User: The target is the CorA family divalent cation transporter from Campylobacter sputorum.

Target sequence: MQKEVKMKFSSTQYLYFDYYDMLSIVTSESSVNFIFIKSQIYTEEENFCTSVDKEFFILALKKYVNMYKEKSSKYTKFVENHEKIFLDNSHEIKFANKYHTKKYEITNFLRKFADFTEALELCFNEQSFLKKQLKPIINELKIYKDELKDNLARLDDIYAHIISLRNDRITKDIYILTLASTIFLPLNLVTGFFWYEYKWNVFQ

Starting nanobody, numbered sequentially: QVQLQESGGGLVQAGGSLRLSCAVSGITVSSAIMYWYRQAPGKQRELVAIIQGKNFIVYADSAKGRFTISRDNTKNTVYLQMDNLKPEDTAVYYCNAARRDDRYWGQGTQVTVSS

Predicted complex (target, then binder):
Amino acid sequence: MQKEVKMKFSSTQYLYFDYYDMLSIVTSESSVNFIFIKSQIYTEEENFCTSVDKEFFILALKKYVNMYKEKSSKYTKFVENHEKIFLDNSHEIKFANKYHTKKYEITNFLRKFADFTEALELCFNEQSFLKKQLKPIINELKIYKDELKDNLARLDDIYAHIISLRNDRITKDIYILTLASTIFLPLNLVTGFFWYEYKWNVFQ
Amino acid sequence: QVQLQESGGGLVQAGGSLRLSCAVSGITVSSAIMYWYRQAPGKQRELVAIIQGKNFIVYADSAKGRFTISRDNTKNTVYLQMDNLKPEDTAVYYCNAARRDDRYWGQGTQVTVSS
């Protein structure tokens, strides 16, 4: 197969062409295109394609899986650490500021993870000679995808709890002010009344 | 016309290090997918490491963390740095280049790790 220019894509996807299929894997640091023709695998180079065996393809996929696994693990550690810190330091305002940024990061990562998983599922469906090797990889990806969704839910739970504690504190402050007013208002009236009676009856 | 020549093998004590070299002529290493394989006596040939393009590098599980593949485009040479060697690493190490549908093999270099 001969090509003049390597195709570049913005996201990981599985593509259908007239005489071949393509799996394009795109990350922030790299991209690689795999082309499938009649149970043969090629990688797309600058000006040509090079045939590769099944072992090369599976190892390349495992490299990307490990990359996603490591990044997912970092997000899990972030969530666990902040759950631990929150329990120790209640009402941590710095986490509330970080929440929206981290939620955005994890949500974007989950979308990219989903793109990768979907592309591999299409590859699994279309390339029967790879099914045995792809099945365990796809199953592993689904586990990490579920972990990432759990991390988002846990992050949301921490934020909701912080907001609840803030609301409870505000309610407590209002109660304390009300209680103080309930005590001091009558006391001020009584004190002012006795002081006025004293001055009036100076003979006193 | 394409020739691959491995060098750098030999006898080393367990825990030692070796650097294998694969001098390539007839093709440019940057335009090929470069592989290192090894074959121990009585065993099937197994993949050790791959380097493709600018920085696409993959290692087999047995090599990960201990072996490093690299290349020098000016010398048209691919290297395999092997650290913390174990007797299990004893094998003939082969360099392989893939370009289009063509495959090129070196003669291999023996690596022996004594306990």
């Amino acid at each position: 197969m001969q090509k003049e220019v390597k195709m570049k894509f913005s996201s990981t996807q599985y593509l259908y062409f007239d005489y071949y299929d393509m799996l394009s894997i795109v990350t922030s640091e790299s991209s690689v295109n795999f082309i499938f023709i009649k149970s043969q695998i090629y990688t797309e180079e600058e000006n040509f394609c090079t045939s590769v065996d099944k072992e090369f393809f599976i190892l390349a996929l495992k490299k990307y899986v490990n990359m996603y696994k490591e990044k997912s693990s970092k997000y899990t550690k972030f969530v666990e650490n902040h759950e631990k810190i929150f329990l120790d330091n209640s009402h941590e305002i710095k986490f509330a500021n970080k929440y929206h940024t981290k939620k955005y990061e994890i949500t974007n990562f989950l979308r990219k993870f989903a793109d990768f998983t979907e592309a591999l599922e299409l590859c699994f469906n279309e390339q029967s000679f790879l099914k045995k090797q792809l099945k365990p990889i796809i199953n592993e990806l689904k586990i990490y995808k579920d972990e990432l969704k759990d991390n988002l839910a846990r992050l949301d739970d921490i934020y909701a709890h912080i907001i609840s504690l803030r609301n409870d504190r505000i309610t407590k402050d209002i109660y304390i002010l009300t209680l103080a007013s309930t005590i001091f208002l009558p006391l001020n009236l009584v004190t002012g009344f006795f002081w006025y009676e004293y001055k009036w009856n100076v003979f006193q | 016309q394409v020739q691959l020549q491995e060098s750098g093998g030999g006898l080393v004590q367990a825990g030692g290090s070796l650097r294998l070299s694969c001098a390539v002529s007839g093709i440019t290493v940057s335009s090929a997918i470069m592989y290192w394989y090894r074959q121990a006596p009585g065993k099937q040939r197994e993949l050790v490491a791959i380097i493709q393009g600018k920085n696409f590098i993959v290692y087999a599980d047995s090599a990960k963390g201990r072996f490093t593949i690299s290349r020098d485009n000016t010398k048209n040479t691919v290297y395999l740095q092997m650290d913390n060697l174990k007797p299990e690493d004893t094998a003939v190490y082969y360099c392989n280049a893939a370009r289009r549908d063509d495959r090129y093999w070196g003669q291999g270099t023996q690596v022996t790790v004594s306990s």

Reply: All structures and binding outcomes here are predictions from a modeled interface, not measurements.

User: What happens with I57E in the binder's CDR2?

Reply: I57 hydrogen-bonds through its backbone to target K63. The design ranks higher and becomes the parent. E57 keeps that bond, while binder R100 and R103 each lose one to target S51. An acid near lysine may be favorable, but the contacts don't explain the gain.

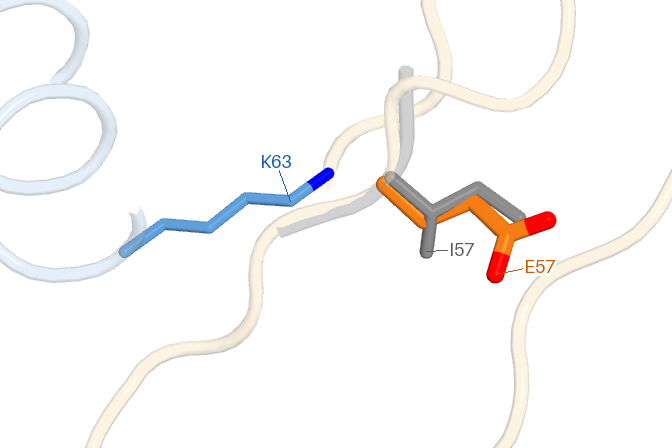
I57E beside target K63, with the old side chain gray, the new one orange and the target blue. In every panel, a dashed line is a polar contact in that particular model; the text goes by what most predictions agree on, which may be fewer bonds.

User: What about F56N, next door?

Reply: Binder F56 rests against A60 and Y64 on a target helix. This design ranks far lower, with no reliable placement. A small polar amide probably cannot replace the ring's nonpolar surface.

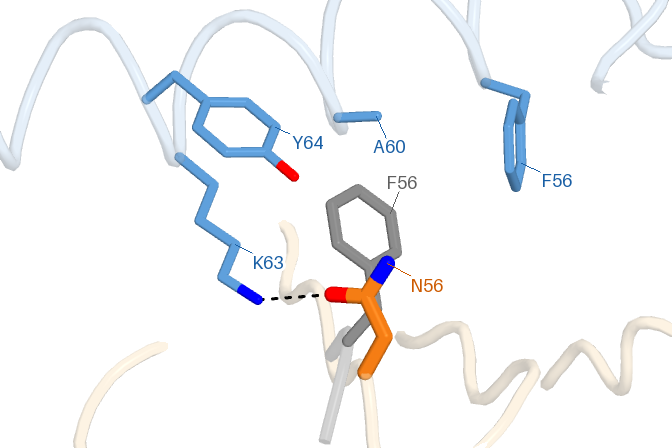
Binder F56N with target F56, A60, K63 and Y64.

User: And Q52Y in CDR2 with R103Y in CDR3?

Reply: Q52 hydrogen-bonds to target strand residues T43 and E45, while R103 grazes target S51 and V52. The pair ranks much lower and leaves the binding mode uncertain. Losing the glutamine's bonds might matter, but either change could be responsible.

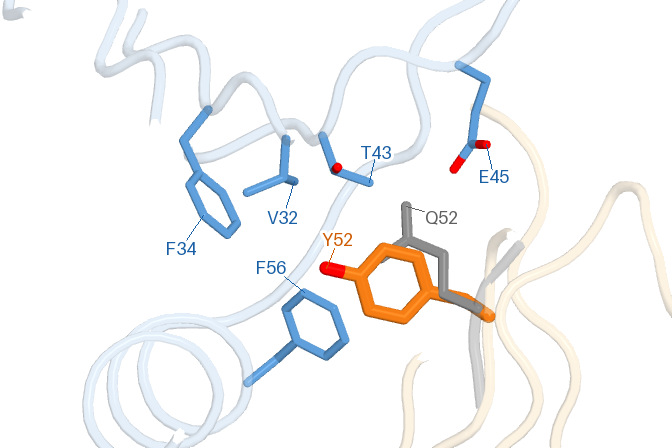
Q52Y among target V32, T43, E45 and F56.

User: How does Q52W with R100G fare?

Reply: Q52 has those same bonds; R100, in CDR3, lies against target F48 and bonds through its backbone to target T50 and S51. The combination ranks higher and is the new parent. W52 meets target F56 and A60, and G100 keeps the backbone bonds, which need no side chain. Added nonpolar burial may outweigh the lost contacts, though neither change is tested alone.

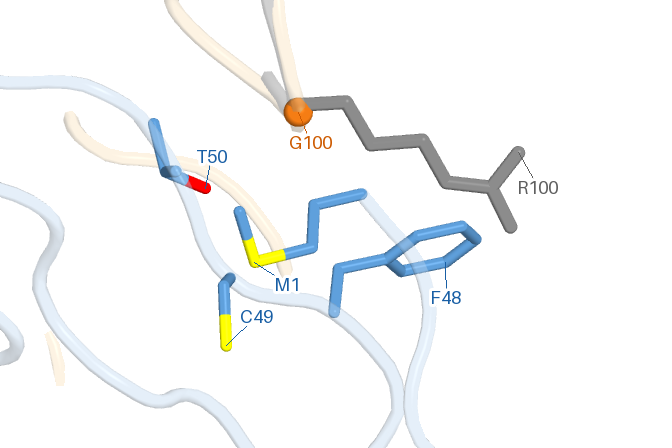
R100G near target F48, C49 and T50.

User: What follows from W52I and R99K?

Reply: W52 leans on target F56 and A60, and CDR3's R99 on target F48. The ranking drops sharply, and no dependable pose emerges. Isoleucine may be too small to replace tryptophan, although lysine could contribute.

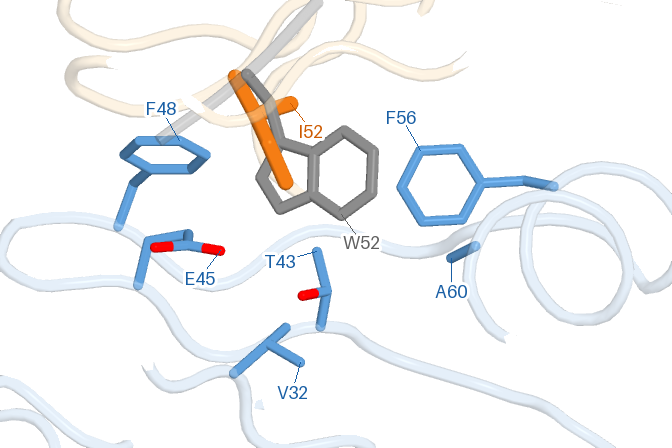
W52I with target V32, T43, F56 and A60.

User: What does A98S do in CDR3?

Reply: A98 only brushes target T50. The design ranks about level, so the parent stays. S98 brushes T50 too, and binder D101 and R103 gain hydrogen bonds to target S51 without evident benefit. Another small residue seems to fit.

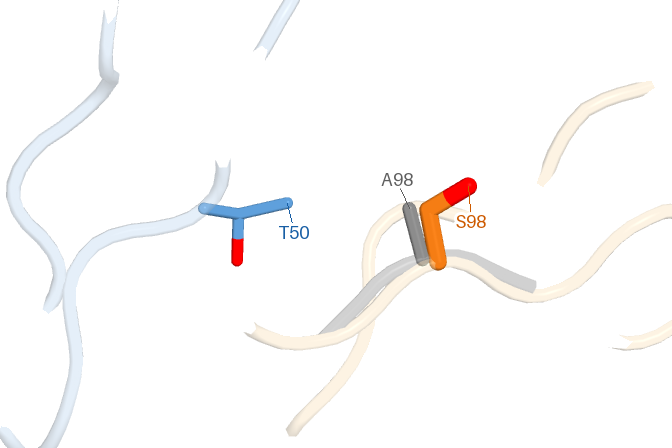
A98S beside target T50.

User: And E57Y together with A98L?

Reply: E57 has its backbone bond to target K63, and A98 its light contact with target T50. This one ranks far below the parent, without a trustworthy pose. Leucine may crowd the target strand, or the lost negative charge may matter.

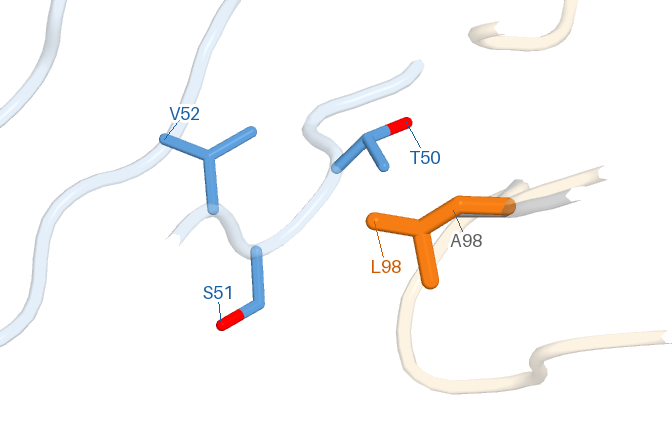
A98L near target T50, S51 and V52.

User: How about S31K in CDR1 with V58L in CDR2?

Reply: S31 has no consistent target contact; V58 sits against target L59 and K63. Together they rank higher, and both carry forward. L58 also reaches target F56 and A60. Binder W52 gains target V32 and T43, and binder F56 gains V32. K31 makes no lasting contact, so fuller packing by leucine is the likelier cause, though it isn't isolated.

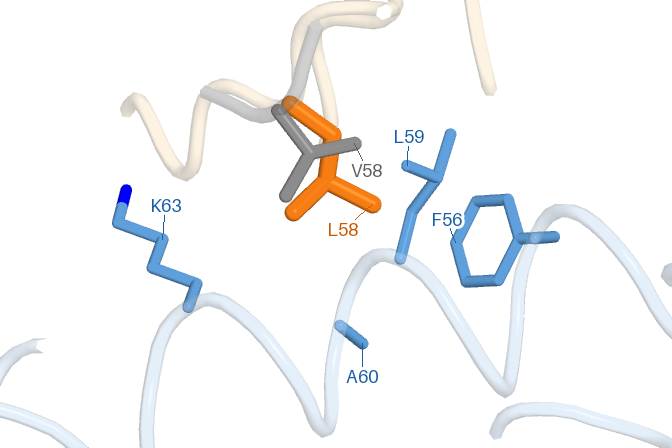
V58L against target F56, L59, A60 and K63.

User: What about F56E with A98Y?

Reply: Binder F56 now contacts target V32, K63 and Y64, while A98 skims target T50. The result ranks much lower, with no convincing placement. A charge among nonpolar contacts and a large ring in a small residue's place are both plausible costs.

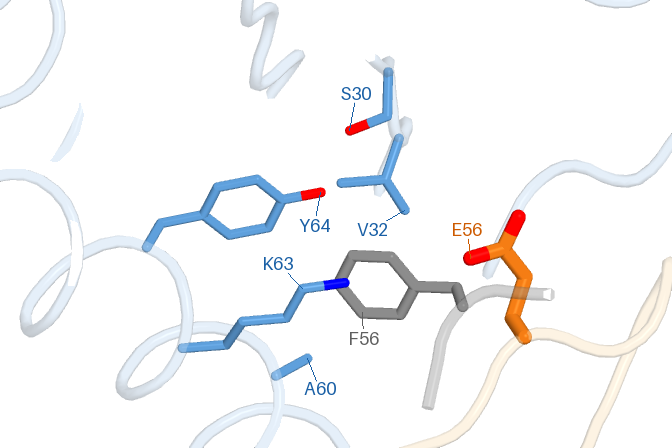
Binder F56E with target V32, A60, K63 and Y64.

User: And K54N with L58F, both in CDR2?

Reply: K54 grazes target E45, and L58 covers target F56, L59, A60 and K63. The design ranks lower. N54 has no stable contact, F58 retains only target F56 and L59, and binder F56 loses target V32, although W52 gains a hydrogen bond to target E45. The rigid ring may follow the helix less well, but the lost lysine could also count.

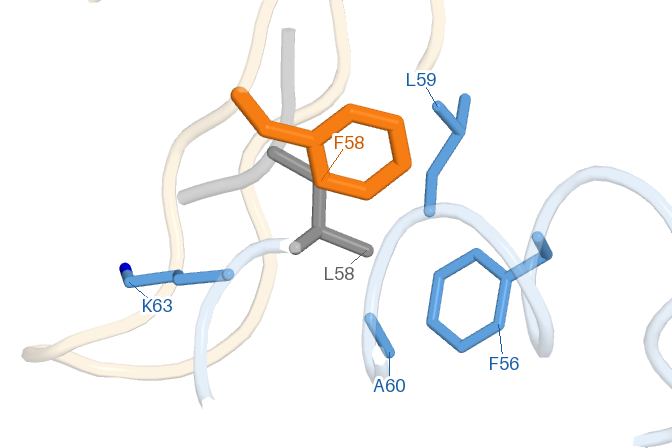
L58F against target F56, L59, A60 and K63.

User: Where do I33G and W52Y land?

Reply: I33, in CDR1, contacts target T50 and F56; W52 contacts target V32, T43 and F56. They rank far lower, and the pose is unresolved. Both changes shrink side chains around target F56, probably leaving it poorly covered.

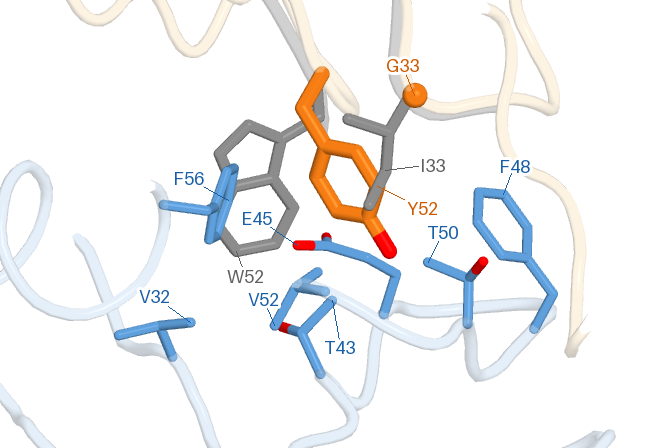
W52Y and I33G around target V32, T43, T50 and F56.

User: What happens with Y35R and F56L?

Reply: Y35, in CDR1, presses on target F56, and binder F56 on target V32, K63 and Y64. This pair ranks lower. R35 merely skims target V52 and F56, and L56 target S30 and V32. New hydrogen bonds from binder G100, D101 and R103 to target S51 apparently cannot offset the thinner packing.

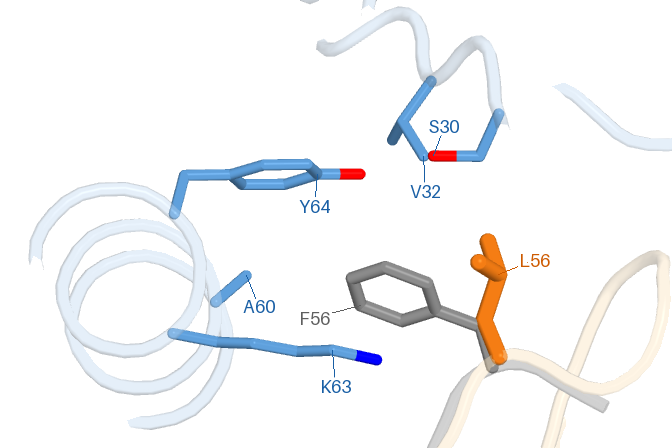
Binder F56L with target S30, V32, K63 and Y64.

User: And I50E in CDR2 with D101S in CDR3?

Reply: I50 lies against target F56, while D101 lightly touches target Y42 and S51. The ranking falls steeply, with no credible pose. Burying an acid against the aromatic ring is the likelier problem, though the changes aren't separated.

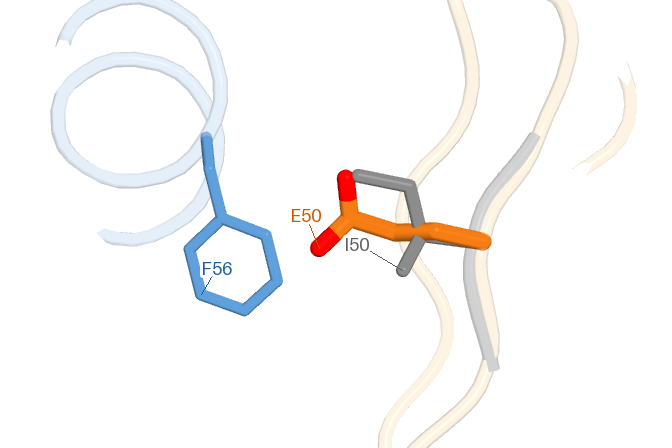
I50E beside target F56, overlaid on the parent's pose.

User: How do I33A and K54R compare?

Reply: I33 meets target T50 and F56, and K54 just reaches target E45. The design ranks far lower and cannot be placed reliably. Arginine preserves the charge, so I suspect the loss of isoleucine's bulk, as with I33G.

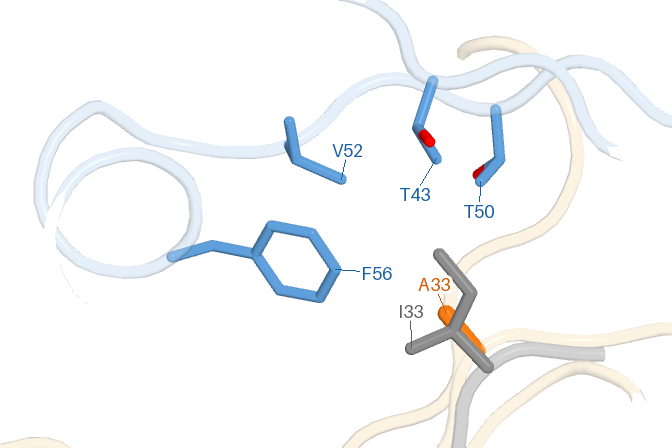
I33A near target T43, T50, V52 and F56.

User: What about F56L paired with R99Y?

Reply: Binder F56 sits against target V32, K63 and Y64, and R99 against target F48. The ranking is essentially unchanged, and the parent stays. L56 only grazes target V32 and K63, while Y99 keeps the F48 contact. Either leucine is tolerable or tyrosine compensates, so Y35R may have driven the earlier F56L design's drop.

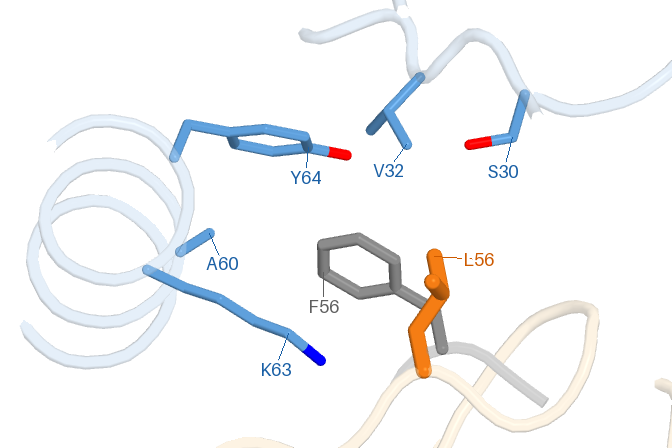
Binder F56L near target V32, A60, K63 and Y64.

User: And L58M alone?

Reply: L58 spans target F56, L59, A60 and K63. Methionine ranks about the same and isn't kept. It retains the first three contacts, while binder F56 loses target V32. A flexible nonpolar chain of similar size seems an adequate substitute.

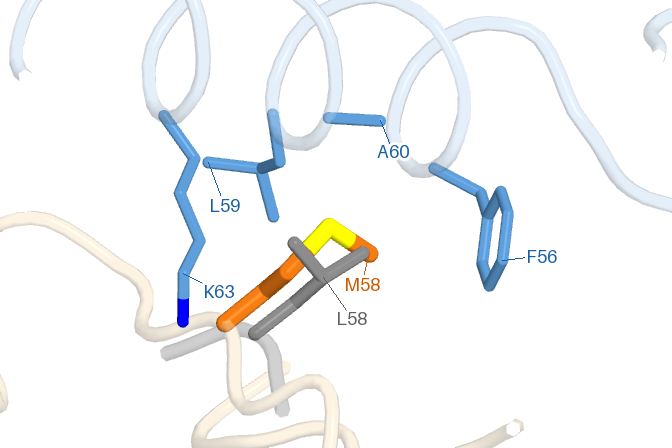
L58M against target F56, L59, A60 and K63.

User: What does L58N with R103E do?

Reply: L58 has those same helix contacts, and R103 brushes target S51. This design ranks much lower, with no settled pose. Asparagine probably suits the nonpolar patch poorly, though the charge reversal may contribute.

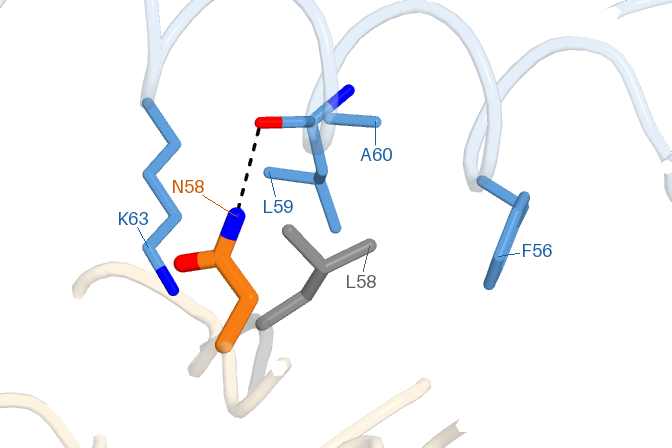
L58N beside target F56, L59, A60 and K63.

User: Which design is best overall, and what does this target want?

Reply: The best carries S31K, Q52W, I57E, V58L and R100G. It ranks far higher than the start, with moderate confidence in its predicted interface.

Final sequence: QVQLQESGGGLVQAGGSLRLSCAVSGITVSKAIMYWYRQAPGKQRELVAIIWGKNFELYADSAKGRFTISRDNTKNTVYLQMDNLKPEDTAVYYCNAARGDDRYWGQGTQVTVSS

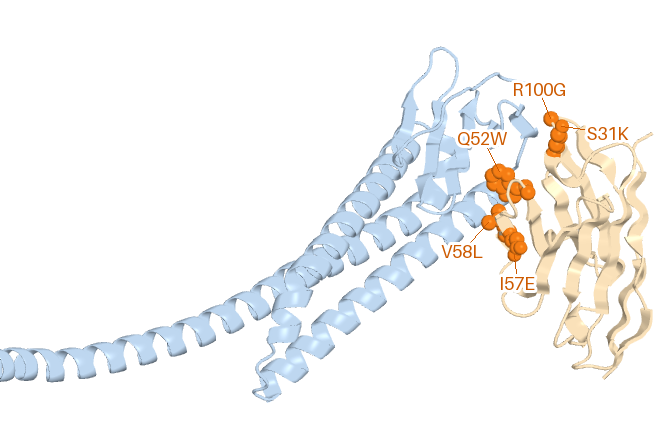
The final complex, with the target pale blue, the binder pale orange and changed side chains as orange spheres.

The predictions favor a nonpolar cluster around target F56, built from binder I33, Y35, I50, W52 and L58. Tryptophan at 52 also reaches target V32 and T43, while leucine at 58 covers the helix and can be exchanged for methionine. Binder 56, facing target V32, K63 and Y64, suits phenylalanine, with leucine tolerated alongside Y99. Framework L47 adds contact with target E55.

Around that cluster, the predictions favor glutamate at binder 57 near target K63, and a large side chain, arginine or possibly tyrosine, at 99 against target F48. Binder 100 bonds to target T50 and S51 through its backbone, so glycine can serve. Alanine or serine fits at 98.

Avoid asparagine at binder 56. With less certainty, because the evidence comes from paired changes, avoid shrinking binder 33, isoleucine or tyrosine at 52, charges at 35, 50 or 56, asparagine or phenylalanine at 58, and bulk at 98. Extra hydrogen bonds to target S51 bring no evident predicted gain.